Reading the interface of a minibinder against ribonuclease VapC

The target is ribonuclease VapC from Roseateles aquatilis, possibly one domain of it: MDRHRMVVDTSAWIEWLTRSDLGLWIDVILPSPEHCIMPSIVLVELLRWARRELVPNAYERVIAMSEQCHVETLDQELALFTDEVYARHRLPLADSIIYACARRHRVQVLTCDAHFEPLPFVQFQRKIGPRSQTMAREPVGAWSTRRAMRSEAGSSYLA

The starting binder, a 65-residue minibinder: MSEIERLEARRARARRMEEELLREYIRLKAENGEVPEETANEILREAAELLEEMYRIDEELEKLR

Predicted starting complex, target first:
């Protein structure tokens, strides 16, 4: 089993993309892009978020990021399994799709969404007092082994 | 205490330890403006071990149900 692969949900991506304090931590634990599984519902949610975001290039950054990940389609098999997850865990529908995707691949979900916290196979990252003035702030001094990652819109090597 | 309860307790402990690493990371950033790359890598290594332990515990719990 590829233990470096994970499903990353919308909440974790947003923290990472906005470079919040929690996003800096997520950057440390996030696997290489080719090991990130993105359920198609997450891509939809990120694109909708990007359209409302005033930061330049947000939409193009999401598209570029998704092209480096494995985007998982919601096929019939996953839809049927999603219904079983929904019935068992009483998650919101989008969260049920995300969790079902992770269970299908036998990987964990990386998330900041508390709906996932009690579930097995979840790496839940609790927000610790986020501040509005730190949102959208670019990372400072929190860069890690991921500094050499392939670039994406708004994210690049630092010299 | 049952095997399930022992595994759940170990998982909760690993979770708390991972949260403490996050708090340490944030504290270092606040104190120094940045976290040195070597220190960040050490924190990541420890966090990865804890996250892996929680994953293995979840696998064992799944087998017991």
């Amino acid at each position: 089993m590829d233990r470096h692969r994970m499903v990353v949900d919308t909440s974790a991506w947003i923290e990472w993309l906005t470079r919040s304090d929690l996003g800096l931590w997520i950057d440390v634990i996030l696997p290489s892009p080719e090991h990130c599984i993105m359920p198609s519902i997450v891509l939809v949610e990120l694109l909708r978020w990007a359209r409302r975001e005033l930061v330049p290039n947000a939409y193009e950054r999401v598209i570029a990021m998704s092209e480096q990940c494995h985007v998982e389609t919601l096929d019939q098999e996953l839809a049927l399994f999603t219904d079983e997850v929904y019935a068992r865990h009483r998650l919101p529908l989008a969260d049920s799709i995300i969790y079902a995707c992770a269970r299908r691949h036998r990987v964990q979900v990386l998330t900041c969404d508390a709906h996932f916290e009690p579930l097995p196979f979840v790496q839940f990252q609790r927000k610790i007092g986020p501040r509005s003035q730190t949102m959208a702030r670019e990372p400072v001094g929190a860069w890690s082994t991921r500094r050499a990652m392939r670039s994406e819109a708004g994210s690049s090597y630092l010299a | 205490m049952s095997e399930i309860e022992r595994l759940e307790a170990r998982r909760a402990r690993a979770r708390r330890m991972e949260e403490e690493l996050l708090r340490e990371y944030i504290r270092l950033k606040a104190e120094n403006g940045e976290v040195p790359e070597e220190t960040a890598n050490e924190i990541l290594r420890e966090a990865a071990e804890l996250l892996e332990e929680m994953y293995r515990i979840d696998e064992e719990l799944e087998k017991l149900r």

Two binder helices meet a site that includes the target's helical stretch from D21 to I29, its helical E117, a strand from V122 to F124, and nearby loops. Structures and effects alike are computed, with predicted interfaces standing in for measurements. Each step alters the working design, the best so far, and is compared with it.

In the binder's second helix, D58 rests against target P120 and F121 and hydrogen-bonds to the F121 backbone. What does D58E do? It is predicted to weaken binding, and the binder can no longer be placed with confidence. The charge is the same, so the extra carbon may spoil the fit to that backbone.

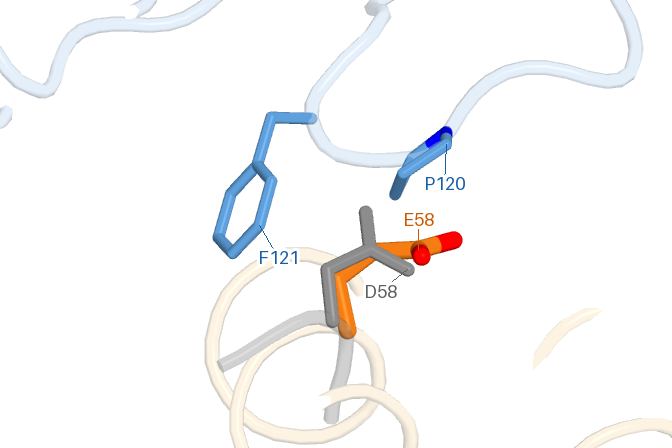
D58E beside target P120 and F121, with the old side chain gray, the new one orange and target residues blue. Only one of the repeated predictions is pictured each time, with dashes for its possible hydrogen bonds; the text counts only contacts that most of the models share.

E18, in the binder's first helix, hydrogen-bonds to target W25 and Q125. How does E18L fare? Predicted binding is far weaker, and no reliable arrangement emerges. A leucine side chain cannot form hydrogen bonds, which probably explains the loss.

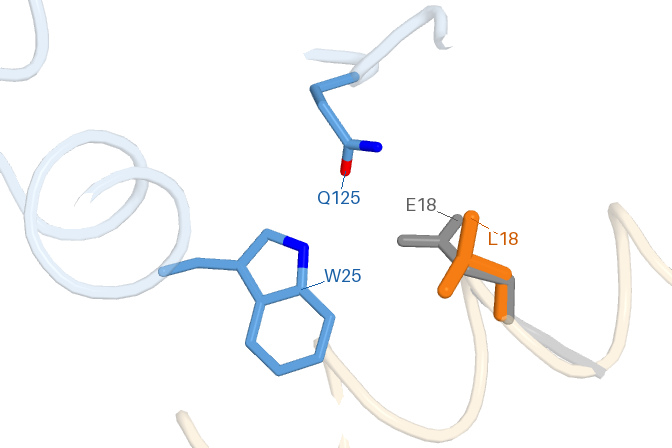
E18L near target W25 and Q125, with the variant laid onto the earlier design's pose.

Binder Y55, in the second helix, touches target M1, Q108 and F121 and hydrogen-bonds to the R106 backbone. What follows from Y55F? Predicted binding is about the same, and tyrosine stays. The binder moves, keeping Q108 and F121 but losing M1 and the hydrogen bond, so the hydroxyl seems dispensable.

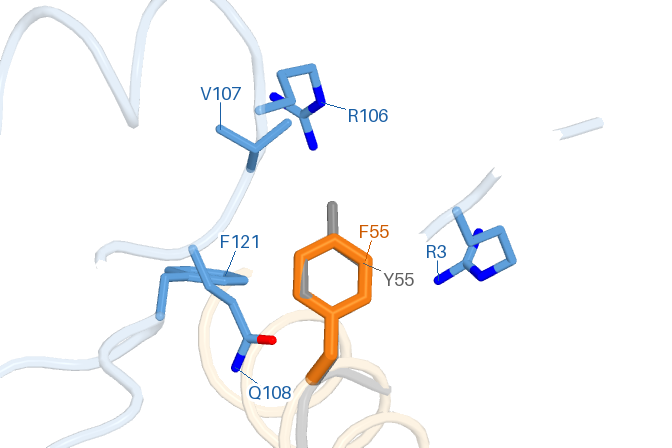
Y55F near target R106, Q108 and F121, with the old binder laid onto the new pose.

One turn along, binder E59 lies against target F121. What about E59H? The calculation disfavors it. Histidine still meets F121 as the binder shifts, so the contacts do not explain the result, though losing negative charge near the target's R106 may contribute.

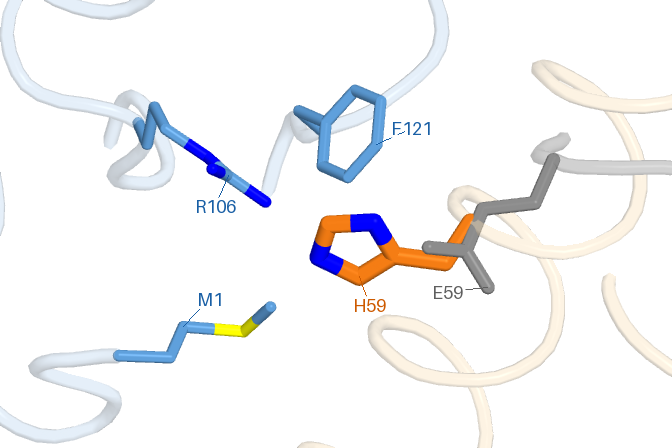
E59H with target M1, R106 and F121.

Y25 of the binder's first helix covers target L24, W25 and V28. Where does Y25N lead? It is predicted to weaken binding. The binder resettles with asparagine touching only W25, probably because a small polar group cannot cover this hydrophobic patch.

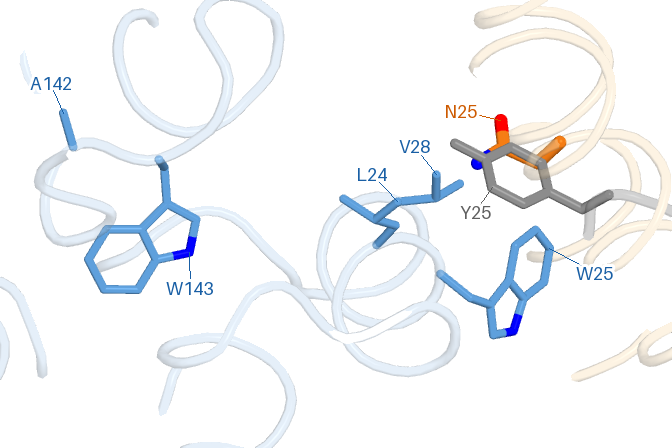
Y25N with target L24, W25 and V28.

R45, in the binder's second helix, has no lasting contact with the target. Does R45K make a difference? Predicted binding is essentially unchanged. Lysine keeps the charge and likewise finds no steady partner.

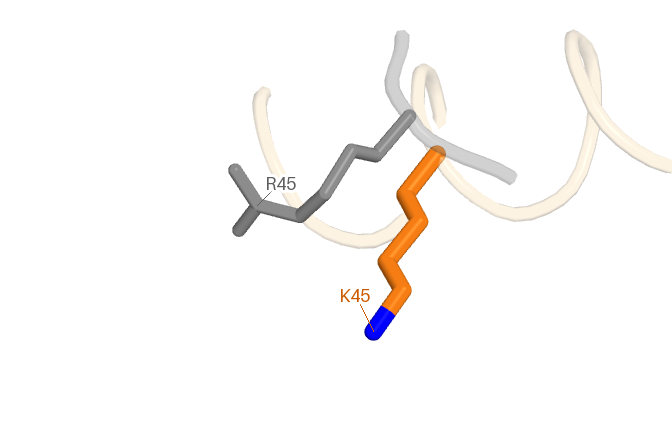
R45K, with no target residue close enough to be drawn.

Binder E19, in the first helix, only grazes target R126. What happens with E19K? Predicted binding is weaker. Lysine puts a positive charge near R126, and repulsion is a plausible cause. As the binder moves, its L51 gains target I29, but its Y25 loses target L24 and its Y55 loses the hydrogen bond to R106.

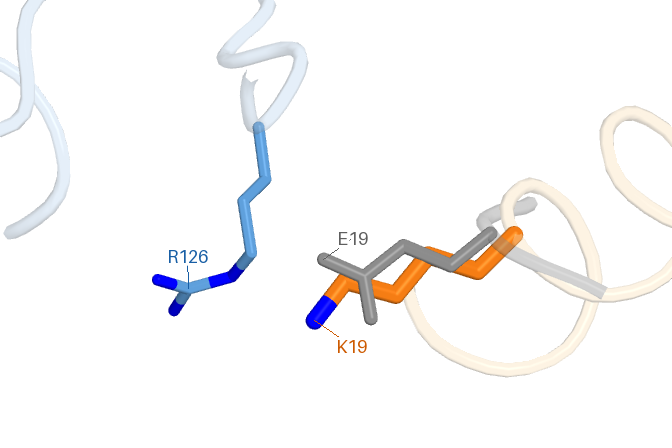
E19K beside target R126.

R56, in the binder's second helix, makes no consistent target contact. What does R56Q bring? The calculation shows no real preference. Glutamine makes no steady contact either, suggesting that this charge contributes little.

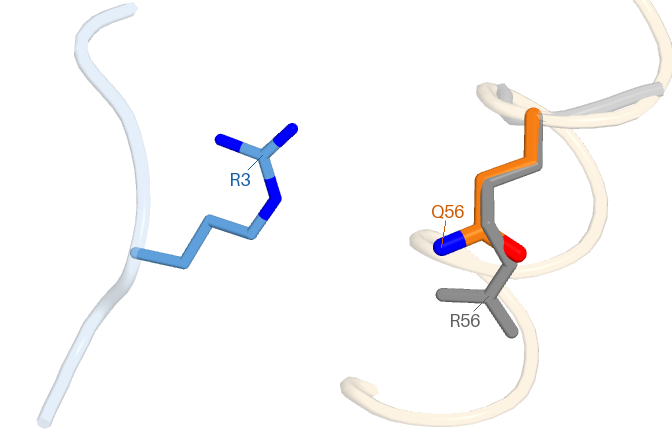
R56Q near target R3.

Return to binder Y55, which meets target M1, R106, Q108 and F121. How does Y55S compare? This replacement is predicted to weaken binding. Serine merely brushes Q108. Since phenylalanine is tolerated, the bulk of the ring appears to matter more than the hydroxyl.

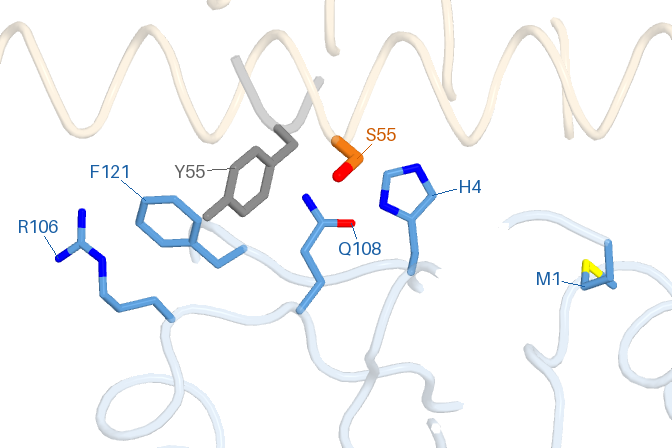
Y55S with target M1, R106, Q108 and F121.

Binder Y25 still spans target L24, W25 and V28. What is the effect of Y25L? It is disfavored by the calculation. Leucine reaches only W25, the binder shifts, and its Y55 loses the hydrogen bond to R106. Taken with asparagine, this suggests that the patch needs a ring's breadth and that hydrophobic character alone is insufficient.

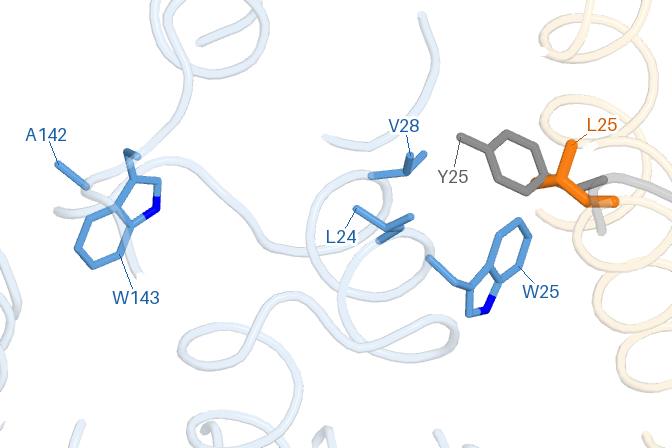
Y25L with target L24, W25 and V28.

L51, in the binder's second helix, sits against Q123 on the target's strand. What comes of L51M? Predicted binding holds level, and leucine stays. The flexible methionine keeps Q123 and also reaches target M6, but the added contact brings no evident gain.

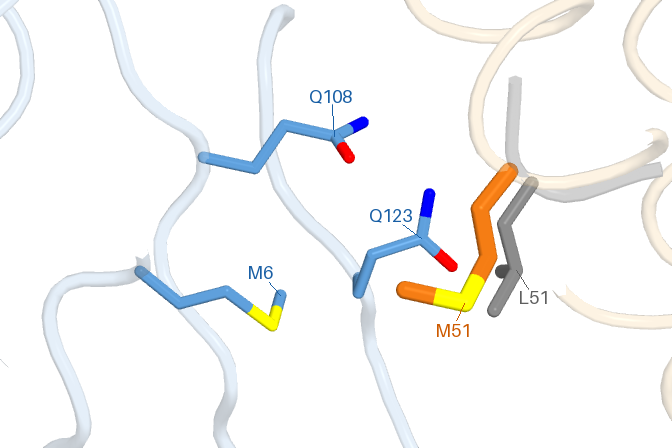
L51M with target M6, Q108 and Q123.

Binder R15, in the first helix, forms a salt bridge with target E117 and lies against F124, though it is also close to the positive R126. How does R15L turn out? It is predicted to weaken binding greatly, leaving the binder's placement uncertain. Losing the salt bridge and arginine's reach probably outweighs any relief from repulsion.

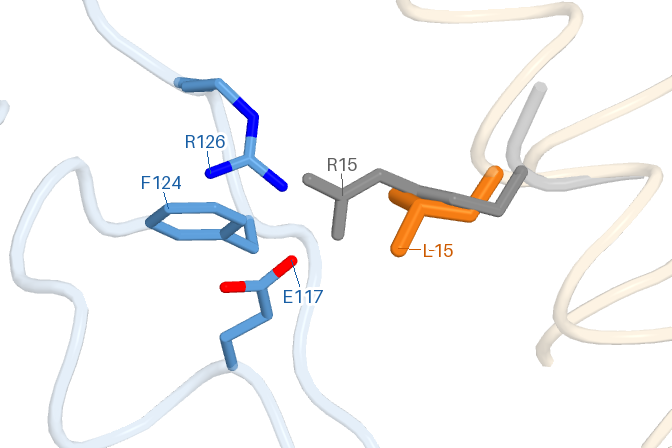
R15L with target E117, F124 and R126.

Binder E19 remains in faint contact with target R126. What does E19D do? Predicted binding is weaker. Aspartate also just skims R126, while the binder shifts and its Y25 loses target L24, as with lysine. The charge is preserved, so charge alone cannot explain both results; the shared displacement may matter.

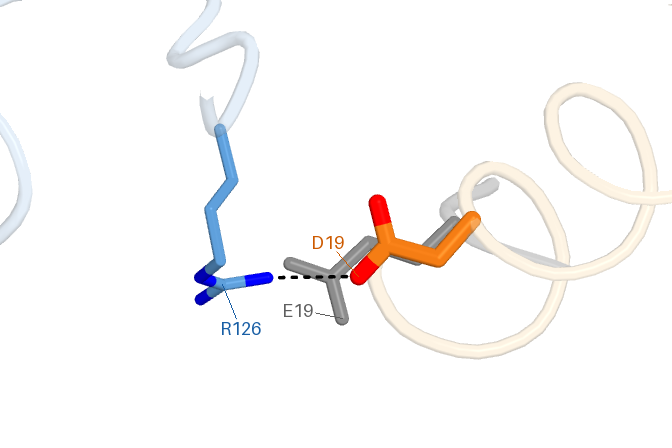
E19D beside target R126.

L22, in the binder's first helix, presses against target W25. What happens with L22G? Predicted binding is far stronger, and this becomes the working design. Glycine hardly touches W25, but the binder resettles and its I26 now meets that ring. Glycine usually destabilizes a helix, yet here removing the side chain may make room for a better fit around W25.

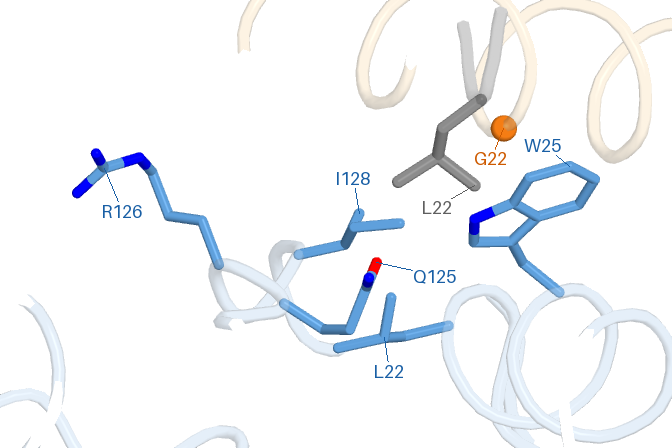
Binder L22G with target L22, W25, Q125 and R126.

In this working design, binder E19 forms a salt bridge with target R126. What follows from E19V? Predicted binding changes little, so glutamate stays. The binder shifts and valine has no regular partner. The bridge seems dispensable with G22 present, a different background from that of the lysine and aspartate replacements.

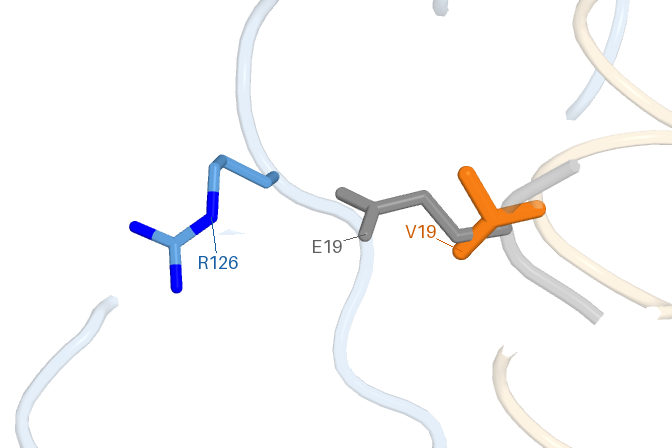
E19V beside target R126.

Binder L51 now touches target I29 as well as Q123. How does L51F fare? It is predicted to strengthen binding and joins G22 in the working design. Phenylalanine keeps both partners; as the binder adjusts, its L44 gains target I29 and its L21 loses target W25. The broad, rigid ring may fill this space better, although methionine was tried only before L22G.

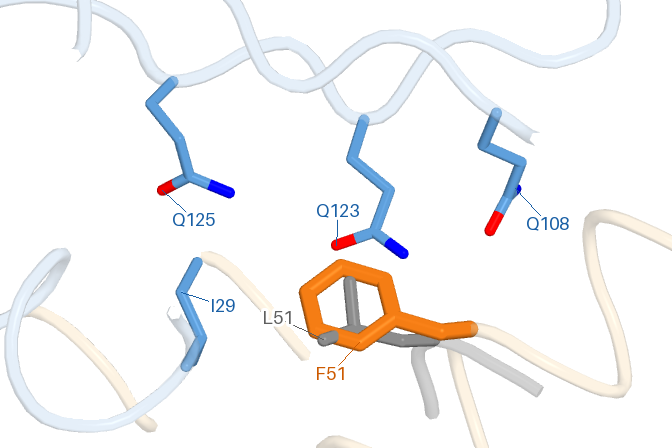
L51F with target I29, Q108, Q123 and Q125.

A48, in the binder's second helix, has no stable target contact. What does A48F change? The calculation rates it about equal, and alanine stays. The ring reaches target I29 and L158, but binder Y25 loses target L24, so gain and loss may cancel.

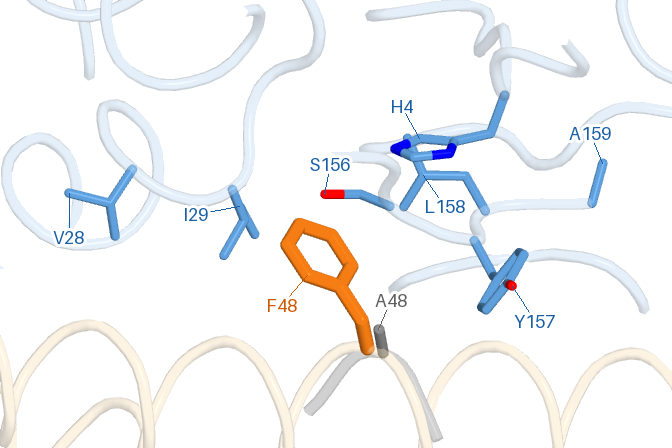
A48F with target V28, I29 and L158.

The best design overall carries L22G+L51F, with a confidently modelled interface and far stronger predicted binding than the start: MSEIERLEARRARARRMEEELGREYIRLKAENGEVPEETANEILREAAELFEEMYRIDEELEKLR

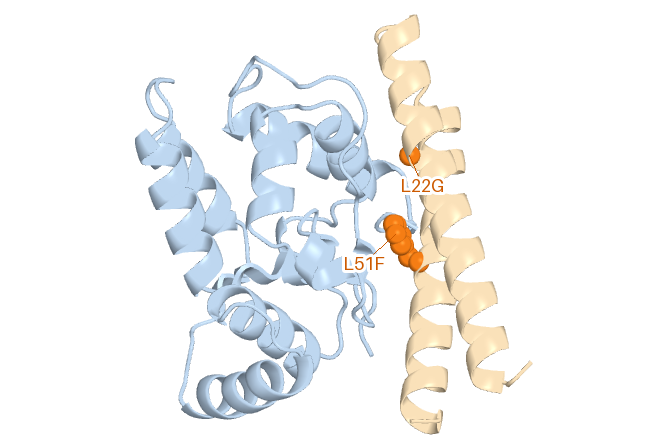
The whole final complex, with the target pale blue, the binder pale orange and the side chains that differ from the start as orange spheres.

So what does this target want from a binder? The predictions favor keeping its polar partners: arginine at binder position 15 for target E117 and F124, glutamate at 18 for W25 and Q125, and short aspartate at 58 for the F121 backbone. They also prefer glutamate to histidine at 59, which in the final model forms salt bridges with target R3 and R106.

Aromatic rings are favored at binder position 25, over target L24, W25 and V28; at 51, against I29 and Q123; and at 55, against Q108 and F121, where the hydroxyl is optional. At 22 the calculation strongly prefers glycine to leucine, with binder I26, I43 and A47 meeting target W25.

The predictions argue against leucine at binder positions 15 or 18, a longer acid at 58, shrinking the rings at 25 or 55, and lysine or aspartate at 19, at least while L22 is present. The replacements tried at 45, 48 and 56 offer no predicted gain, and an added contact need not improve the fit as a whole.